# Mutating an antibody against a maple pectinesterase inhibitor domain

The target is a pectinesterase inhibitor domain-containing protein from Acereae, the maple tribe. Its site is mostly helical and mixes charged, polar and hydrophobic side chains.

Target sequence: MSTLNHFLLISYVSIYFFFILQFQPCFSINVPPLINQICTKTKNNYFCVKTLTSAPGAANANLTTLASYSLKSTYAAVATTDAFLVALLPNVTDPRVKQVVTHCRTNYDGSILPLQTAITSLDEGHFDDVSFNVNQGLTNINDCDRVIKVGPPPPGLPEKSTHVVQLVDISGVISVMLLHQ

Starting antibody Fv: VH: DVQLQESGPSLVKPSQTLSLTCSVTGDSISSRFWSWIRKFPGNRLEYMGYVNSKGDTGYNPSLKSRISITRDTSKNQYYLDLNSVTTEDTATYYCANRRADYWGQGTLVTVSA VL: DIVLTQSPATLSVTPGNSVSLSCRASQSVFFVVHWYQQKSHESPRLLIKYADYRASGIPSRFRGRGRGTRFRLSINSVETEDFGMYFCQQDYNALATFGGGTKLEIK

The two are predicted to dock like this:
């Protein structure tokens, strides 16, 4: 009796500890409340959290700081993808792929100045201008992504487009939040 | 508190230019986008265009070369000019900020011989 | 142009009941959709901005939701002052556009 009760107790305690460990959230990540507030409104929460928590001083960053980081990250990705498209276009021979590349080239070129203007407008505290210019970027970037999904895209473009789409989504959410503070 | 007020003629003859003024109080027109919107007799709303904080404009393509939106930051006013009007331009004209949080009271403009 | 299609065109309701108004965009407009109420002889009044943010002074019975191409305005327990026209607007691209409206009327 004593030996059997000892084994049952040990087994029960072991099972109990195992269940406690299994039910702990596997993501006890300290996501700052503001970043969580932003990212719950984005299409890809995980990407948003990863991106914004990479900002310098993210734990204590205010909305304007996160906006600046997001806009600059989006602009850098747009500039990189635009350069990729510029370099690619002369060597595309398939007319169907060339249509996709030409269309996206126009979209990315049309996003450069708006995103630059959004960054400048943020520094000036002109949040209506930030929102308007980010929407111009959203429109162009998503139009390219739509065309990529319909036509045959060149290698590498779909991945770059997905990355830029995810970044401009974050910038779009933050630009709206700036209007409500 | 931001307030907008339209002013201008209530009657315009066909082929003339419709000119309206929006006077803004409680905010600088340099800080926002400002819009003109009209409502036709059938309750249809039409966005006509905007002027932004830098003086840049964007217009509804259906109004093409007939429309001009300008501003005067020293008077805190912005303006609508609609050229070559017809009876189809009869509407209530509103000024509003782009987010349309703030609307003027509206001014009925009738285009009639 | 981004076309906004509102449905139904007319919605009859007994005060105290709840209603839901639909706005569909011809292409994605993110969540940049605004809802306005307009009563006879008045300027439009902003109710909901950016799909789900209530404008200042708007009662909590008004709720919005949506993202992409499908948007809804809900009015819980309709009151007599709620009857009138309701418009959705997209402000996503350079050319803002309005829906054709839904008339909310007493049943």
């Amino acid at each position: 009796m004593s030996t059997l009760n000892h084994f049952l107790l040990i087994s029960y305690v072991s099972i109990y500890f195992f269940f406690i460990l299994q039910f702990q959230p596997c993501f006890s990540i300290n996501v700052p409340p503001l970043i969580n507030q932003i990212c719950t409104k984005t299409k890809n929460n995980y990407f948003c959290v990863k991106t914004l928590t990479s900002a310098p001083g993210a734990a204590n960053a205010n909305l304007t700081t996160l906006a600046s980081y997001s806009l600059k990250s989006t602009y850098a990705a747009v500039a990189t993808t635009d350069a990729f498209l510029v370099a690619l276009l002369p060597n595309v021979t398939d007319p169907r792929v060339k249509q996709v590349v030409t269309h996206c080239r126009t979209n990315y070129d049309g996003s450069i100045l708006p995103l630059q203007t959004a960054i400048t407008s943020l520094d000036e505290g002109h949040f209506d201008d930030v929102s308007f210019n980010v929407n111009q970027g959203l429109t162009n970037i998503n139009d390219c992504d739509r065309v990529i999904k319909v036509g045959p895209p060149p290698p590498g473009l779909p991945e770059k487009s997905t990355h830029v789409v995810q970044l401009v989504d974050i910038s779009g959410v933050i630009s709206v939040m700036l209007l409500h503070q | 508190d931001v307030q907008l007020q339209e002013s201008g003629p209530s009657l315009v003859k066909p082929s003339q230019t419709l000119s309206l003024t929006c006077s803004v109080t409680g905010d600088s027109i340099s800080s926002r986008f400002w819009s003109w919107i009209r409502k036709f007799p059938g309750n249809r709303l039409e966005y006509m265009g905007y002027v932004n904080s830098k003086g840049d404009t964007g217009y509804n393509p259906s109004l093409k070369s007939r429309i001009s939106i300008t501003r005067d930051t020293s008077k805190n006013q912005y303006y609508l000019d609609l050229n070559s009007v017809t009876t189809e331009d009869t509407a209530t004209y509103y000024c509003a900020n782009r987010r349309a949080d703030y609307w003027g009271q509206g001014t009925l403009v009738t285009v009639s011989a | 142009d981004i076309v906004l299609t509102q449905s139904p065109a007319t919605l009859s309701v007994t005060p105290g009941n709840s209603v839901s108004l639909s706005c569909r965009a011809s292409q994605s407009v993110f969540f940049v959709v605004h809802w306005y109420q307009q009563k006879s002889h008045e300027s439009p009044r902003l109710l909901i901005k950016y799909a789900d943010y209530r404008a200042s002074g708007i009662p909590s019975r008004f709720r919005g939701r949506g993202r992409g191409t499908r948007f809804r305005l809900s009015i819980n327990s309709v009151e007599t002052e709620d009857f009138g026209m309701y418009f959705c607007q997209q402000d996503y691209n350079a050319l803002a556009t309005f829906g054709g409206g839904t008339k909310l009327e007493i049943k």

Numbering runs sequentially along each chain, without an antibody numbering scheme. All structures and binding outcomes here are computational predictions, not experimental measurements. Each step mutates the working design, the best so far, and is compared with it.

## Step 1

Problem: What follows from light-chain V32F/D91E?

Solution: The modelled interaction gets much weaker, with no reliable pose. Val32 in CDR-L1 originally grazes target Asn135, to which Asp91 in CDR-L3 hydrogen-bonds through its backbone. Larger side chains may crowd this spot.

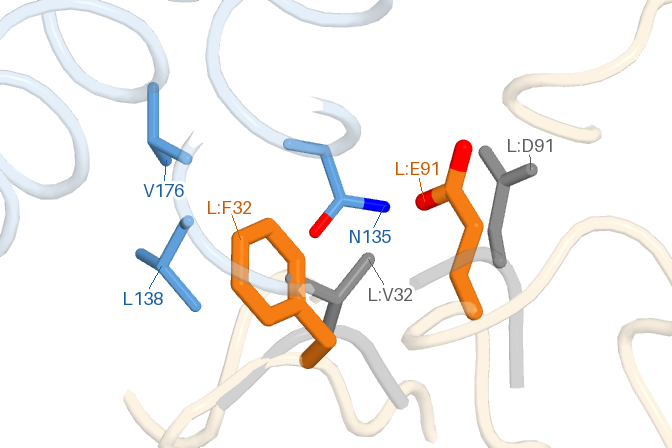
Light-chain V32F/D91E near target Asn135, Leu138 and Val176, with old side chains gray, new ones orange and target residues blue. The close-ups each come from a single predicted structure, whose polar contacts are dashed; the discussion ignores those that don't recur across predictions.

## Step 2

Problem: How does heavy-chain F33Y fare with light-chain F30L/Y50H?

Solution: It is a far poorer predicted binder, and its placement is uncertain. Originally, Phe33 packs against target Asp129 and Phe132, Phe30 against Leu138, Asp169 and Gly172, and Tyr50 against Val176, Leu179 and His180. Smaller light-chain residues may cover these surfaces less well.

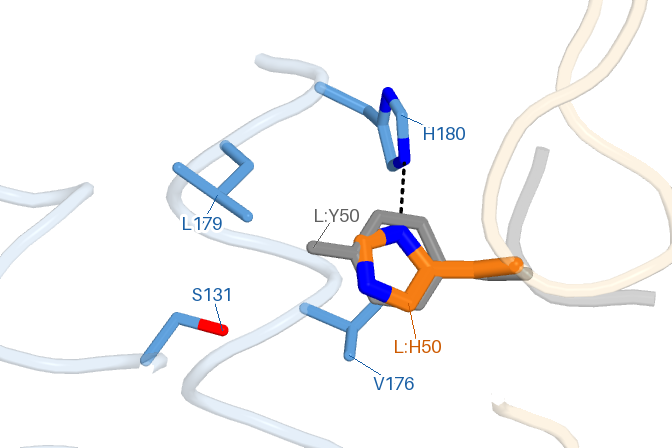
Light-chain Y50H beside target Val176, Leu179 and His180.

## Step 3

Problem: What does heavy-chain R98M do alongside light-chain K49R?

Solution: The variant is predicted to bind more weakly. Met98 in CDR-H3 still meets target Phe132, and framework Arg49 still meets target His180. Light-chain Phe30 trades target Gly172 for Asn142, but the contacts offer no clear explanation.

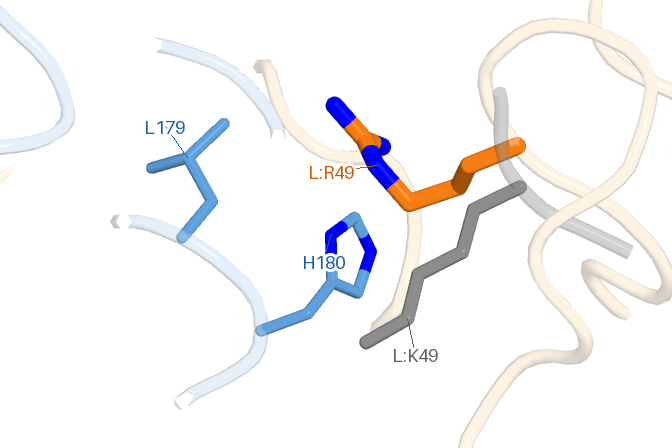
Light-chain K49R near target Leu179 and His180.

## Step 4

Problem: What is the effect of heavy-chain F33Y/Y50N?

Solution: The pair is computed to be strongly unfavorable, leaving no dependable structure. Both original rings lie against target Phe132, so adding a hydroxyl to one and replacing the other with a small amide may disturb aromatic packing.

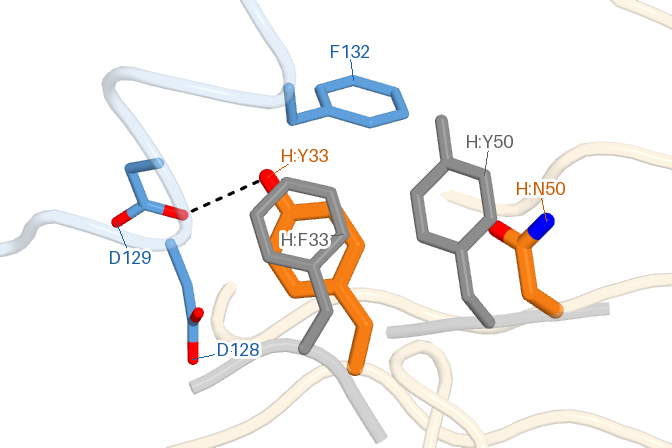
Heavy-chain F33Y/Y50N near target Asp128, Asp129 and Phe132.

## Step 5

Problem: How do heavy-chain S31R/N52G and light-chain Y53L affect the complex?

Solution: They are predicted to destabilize it. Arg31, like serine, only brushes target Asp128, and position 52 makes no lasting contact either way. Leu53 in CDR-L2 keeps target His180 but loses Lys41, while light-chain Phe30 leaves target Asp169. The lost packing may be the cost.

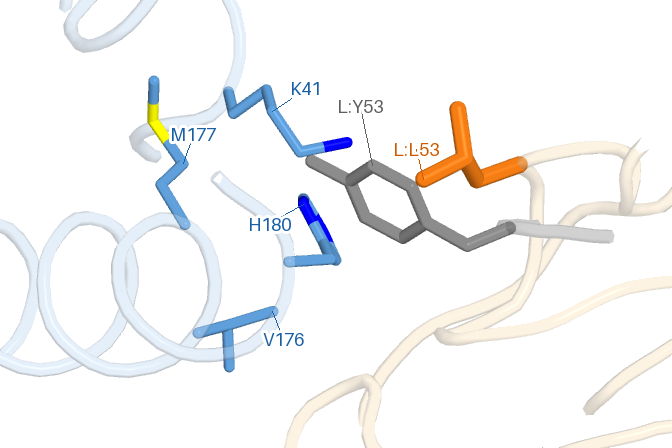
Light-chain Y53L near target Lys41 and His180.

## Step 6

Problem: What comes of heavy-chain F33S with light-chain F30W?

Solution: Predicted binding is about unchanged, so the working design stays. Ser33 gives up phenylalanine's packing on target Asp129 and Phe132. Trp30 keeps the old contacts, reaches target Val173 and hydrogen-bonds to Asp169, as its ring NH allows. Gain and loss may cancel.

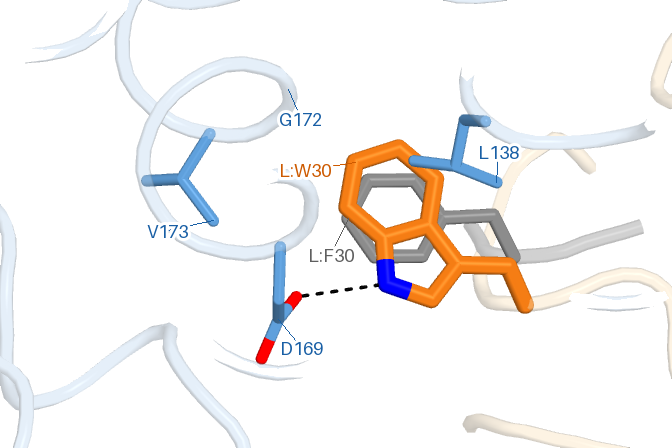
Light-chain F30W among target Leu138, Asp169, Gly172 and Val173.

## Step 7

Problem: How does heavy-chain F33V fare with light-chain Y53S?

Solution: The modelled interaction gets far weaker, and the antibody cannot be placed with confidence. Phe33 in CDR-H1 had covered target Asp129 and Phe132, and Tyr53 target Lys41 and His180. Removing both rings plausibly loosens opposite ends of the site.

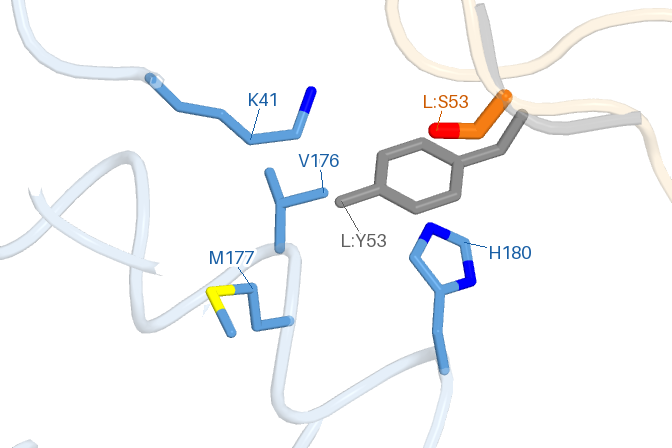
Light-chain Y53S, overlaid on the earlier pose, near target Lys41 and His180.

## Step 8

Problem: What follows from heavy-chain R98K and light-chain F31E/Y92L?

Solution: This is a much poorer predicted binder, without a trustworthy pose. Arg98 had packed on target Phe132. Glu31 puts charge where phenylalanine met target Val173 and Val176, an apparent mismatch. Leucine lacks the hydroxyl of Tyr92, which hydrogen-bonded to target Leu138, Thr139 and Asn142.

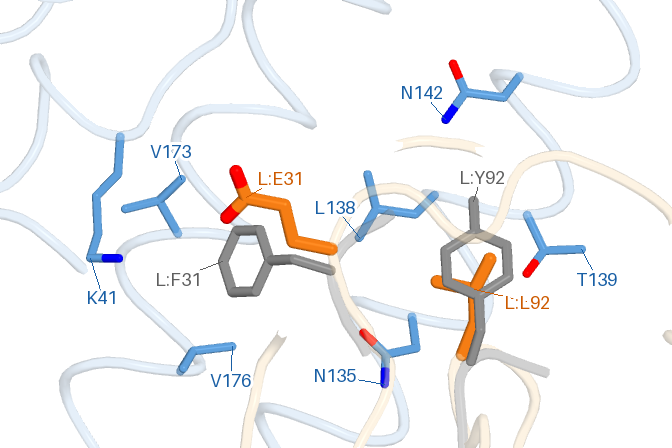
Light-chain F31E/Y92L, overlaid on the earlier pose, near target Leu138, Thr139, Asn142, Val173 and Val176.

## Step 9

Problem: What does heavy-chain R32W/S53T do?

Solution: It is predicted to destabilize the complex severely, and no clear pose emerges. Neutral tryptophan cannot reproduce Arg32's salt bridge to target Asp128, a plausible cause. Threonine's extra methyl might also disturb the hydrogen bond Ser53 made to target Asp129.

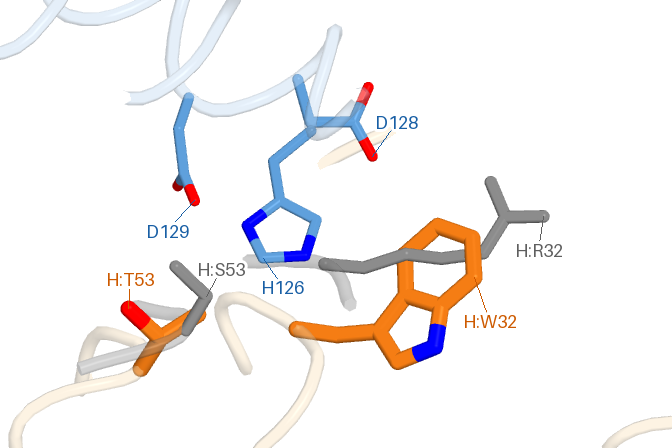
Heavy-chain R32W/S53T near target His126, Asp128 and Asp129.

## Step 10

Problem: How do heavy-chain Y50I/S53T and light-chain Y92Q fare together?

Solution: They are computed to be highly unfavorable, with the geometry unresolved. Tyr50's ring leaves target Phe132, Tyr92's leaves target Leu138 and Thr139, and the serine bonded to target Asp129 changes. Any of these could contribute.

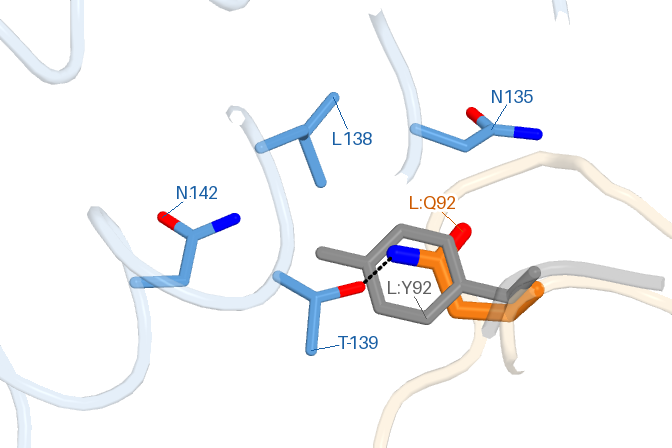
Light-chain Y92Q near target Asn135, Leu138, Thr139 and Asn142.

## Step 11

Problem: What comes of heavy-chain S53Y/D101Y with light-chain A94G?

Solution: The variant is predicted to bind much more tightly and becomes the working design. Tyr53 in CDR-H2 keeps serine's hydrogen bond to target Asp129 and adds packing on His126 and Asp129. Tyr101 makes no steady contact, and Gly94, like alanine, merely skims target Phe132.

Elsewhere, heavy-chain Phe33 gains target Asp128, while it and heavy-chain Tyr50 stop packing on Phe132. Light-chain Phe30 trades target Asp169 for Val173 and Val176. Tyr53's broader surface is an attractive explanation, but no variant isolates it.

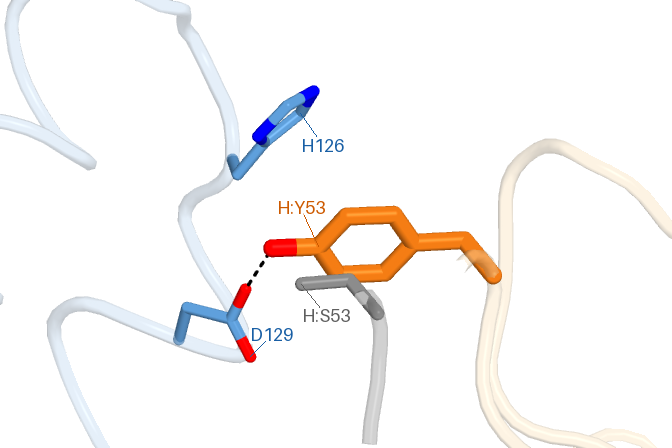
Heavy-chain S53Y beside target His126 and Asp129.

## Step 12

Problem: What is the effect of light-chain Y92F/N93S/G94D?

Solution: The modelled interaction gets much weaker, with no credible placement. Tyr92 in the working design hydrogen-bonds to target Asn135 and Thr139, and phenylalanine lacks its hydroxyl. Positions 93 and 94 had only grazed target Phe132, though Asp94 may bring unwelcome charge near that ring.

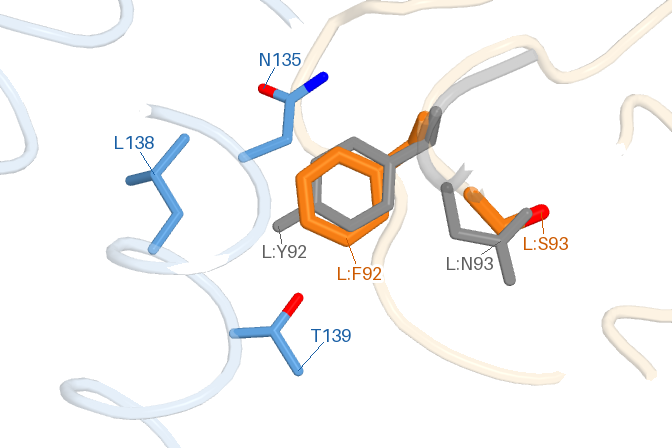
Light-chain Y92F/N93S, overlaid on the earlier pose, near target Asn135, Leu138 and Thr139.

## Step 13

Problem: How does heavy-chain R99Y fare with light-chain Y50Q?

Solution: It is a better predicted binder and is carried forward. Arg99 in CDR-H3 has by now only faint contact with target Asp128 and Leu179, whereas Tyr99 packs on both. Gln50 keeps target Val176 and His180 but releases Leu179, so the new ring may take over that leucine.

Heavy-chain Phe33 gains packing on target Asp129 and Phe132, and light-chain Asn93 hydrogen-bonds to target Thr139. Heavy-chain Tyr53 loses its hydrogen bond to target Asp129.

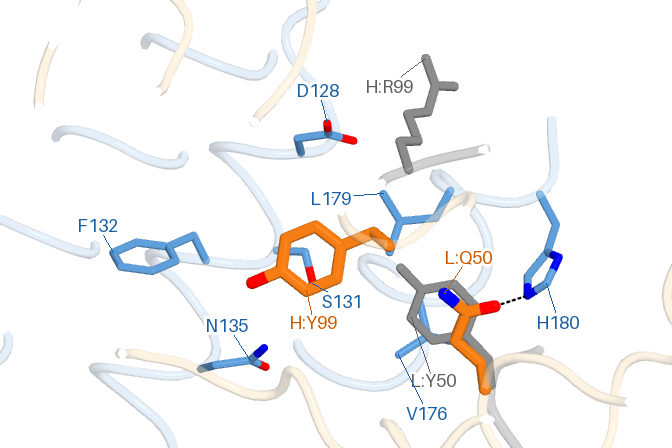
Heavy-chain R99Y and light-chain Y50Q near target Asp128, Val176, Leu179 and His180.

## Step 14

Problem: What does heavy-chain Y99N do alongside light-chain N93S?

Solution: Predicted binding gets far weaker, and the pose becomes uncertain. Asparagine is probably too small to span target Asp128 and Leu179 as Tyr99 does, and serine may miss Asn93's hydrogen bond to target Thr139.

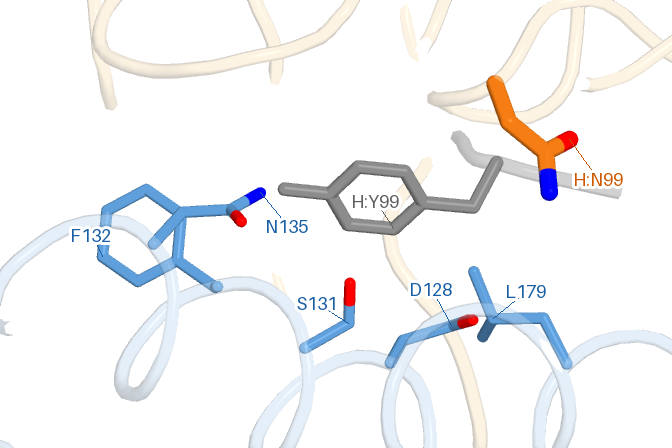
Heavy-chain Y99N near target Asp128, Phe132 and Leu179.

## Step 15

Problem: What follows from heavy-chain S31R/R32Y/Y50L?

Solution: The mutations are predicted to destabilize the complex greatly, leaving no reliable arrangement. Ser31 and Tyr50 only brush target His126 and Phe132, respectively, but Arg32 forms a salt bridge with target Asp128. As in step 9, losing it is a likely cause, which a neighboring arginine apparently does not offset.

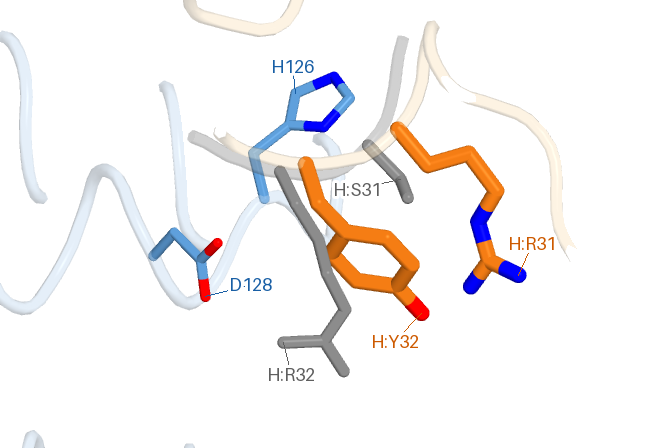
Heavy-chain S31R/R32Y, overlaid on the earlier pose, near target His126 and Asp128.

## Step 16

Problem: How does heavy-chain Y53R fare with light-chain N93D?

Solution: The variant is predicted to bind much more weakly. Arg53 retains packing on target His126 and Asp129, adding a hydrogen bond to the former and a salt bridge to the latter. However, Asp93 loses asparagine's hydrogen bond to target Thr139, light-chain Tyr92 loses hydrogen bonds to Thr139 and the Asn135 backbone, and light-chain Phe30 leaves Val176. These losses may outweigh the new bonds.

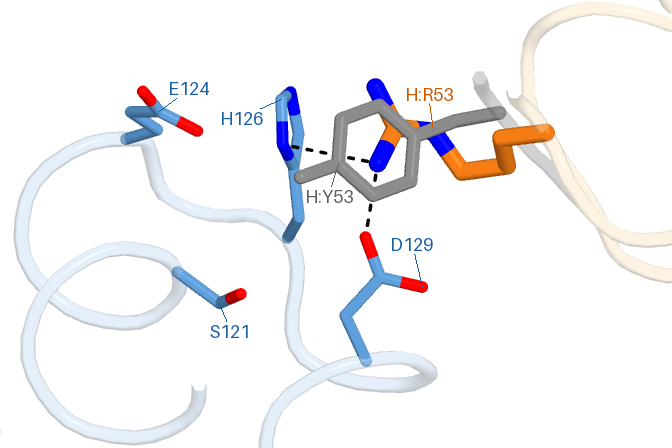
Heavy-chain Y53R near target Glu124, His126 and Asp129.

## What this target wants

The best design comes from step 13 and carries heavy-chain S53Y/R99Y/D101Y and light-chain Y50Q/A94G. It is predicted to bind much more tightly than the start, with a confidently modelled interface.

Final sequence: VH: DVQLQESGPSLVKPSQTLSLTCSVTGDSISSRFWSWIRKFPGNRLEYMGYVNYKGDTGYNPSLKSRISITRDTSKNQYYLDLNSVTTEDTATYYCANRYAYYWGQGTLVTVSA VL: DIVLTQSPATLSVTPGNSVSLSCRASQSVFFVVHWYQQKSHESPRLLIKQADYRASGIPSRFRGRGRGTRFRLSINSVETEDFGMYFCQQDYNGLATFGGGTKLEIK

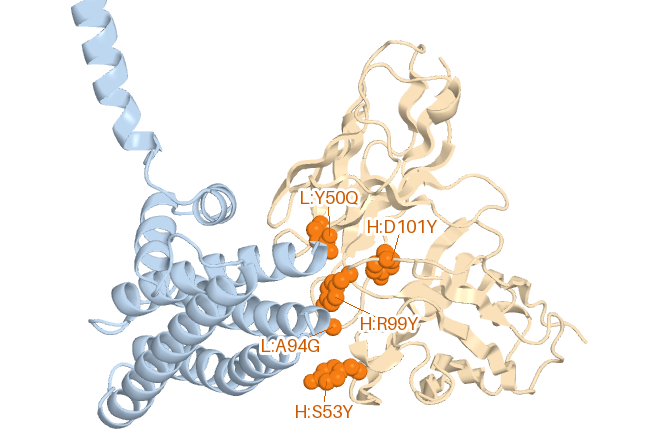
The final complex, with the target pale blue, the binder pale orange and side chains that differ from the start as orange spheres.

On the heavy chain, the predictions favor a positive Arg32 against target Asp128, with aromatic rings around it: Phe33 on Asp128, Asp129 and Phe132, Tyr53 on His126 and Asp129, and Tyr99 on Asp128 and Leu179.

On the light chain, they favor a large aromatic at position 30 over target Leu138, Gly172, Val173 and Val176, and hydrogen-bonding Tyr92 and Asn93 along target Asn135 to Thr139. Phe31, Asp52 and Tyr53 engage target Lys41. Light-chain Lys49, Gln50 and Tyr53 meet target His180, and framework Arg67 forms a salt bridge with target Asp169.

The predictions argue against replacing heavy-chain Arg32 or light-chain Tyr92, shrinking heavy-chain Tyr99 or light-chain Tyr53, and introducing acids at light-chain 31, 93 or 94. Because every mutation comes with others, these preferences remain inferences.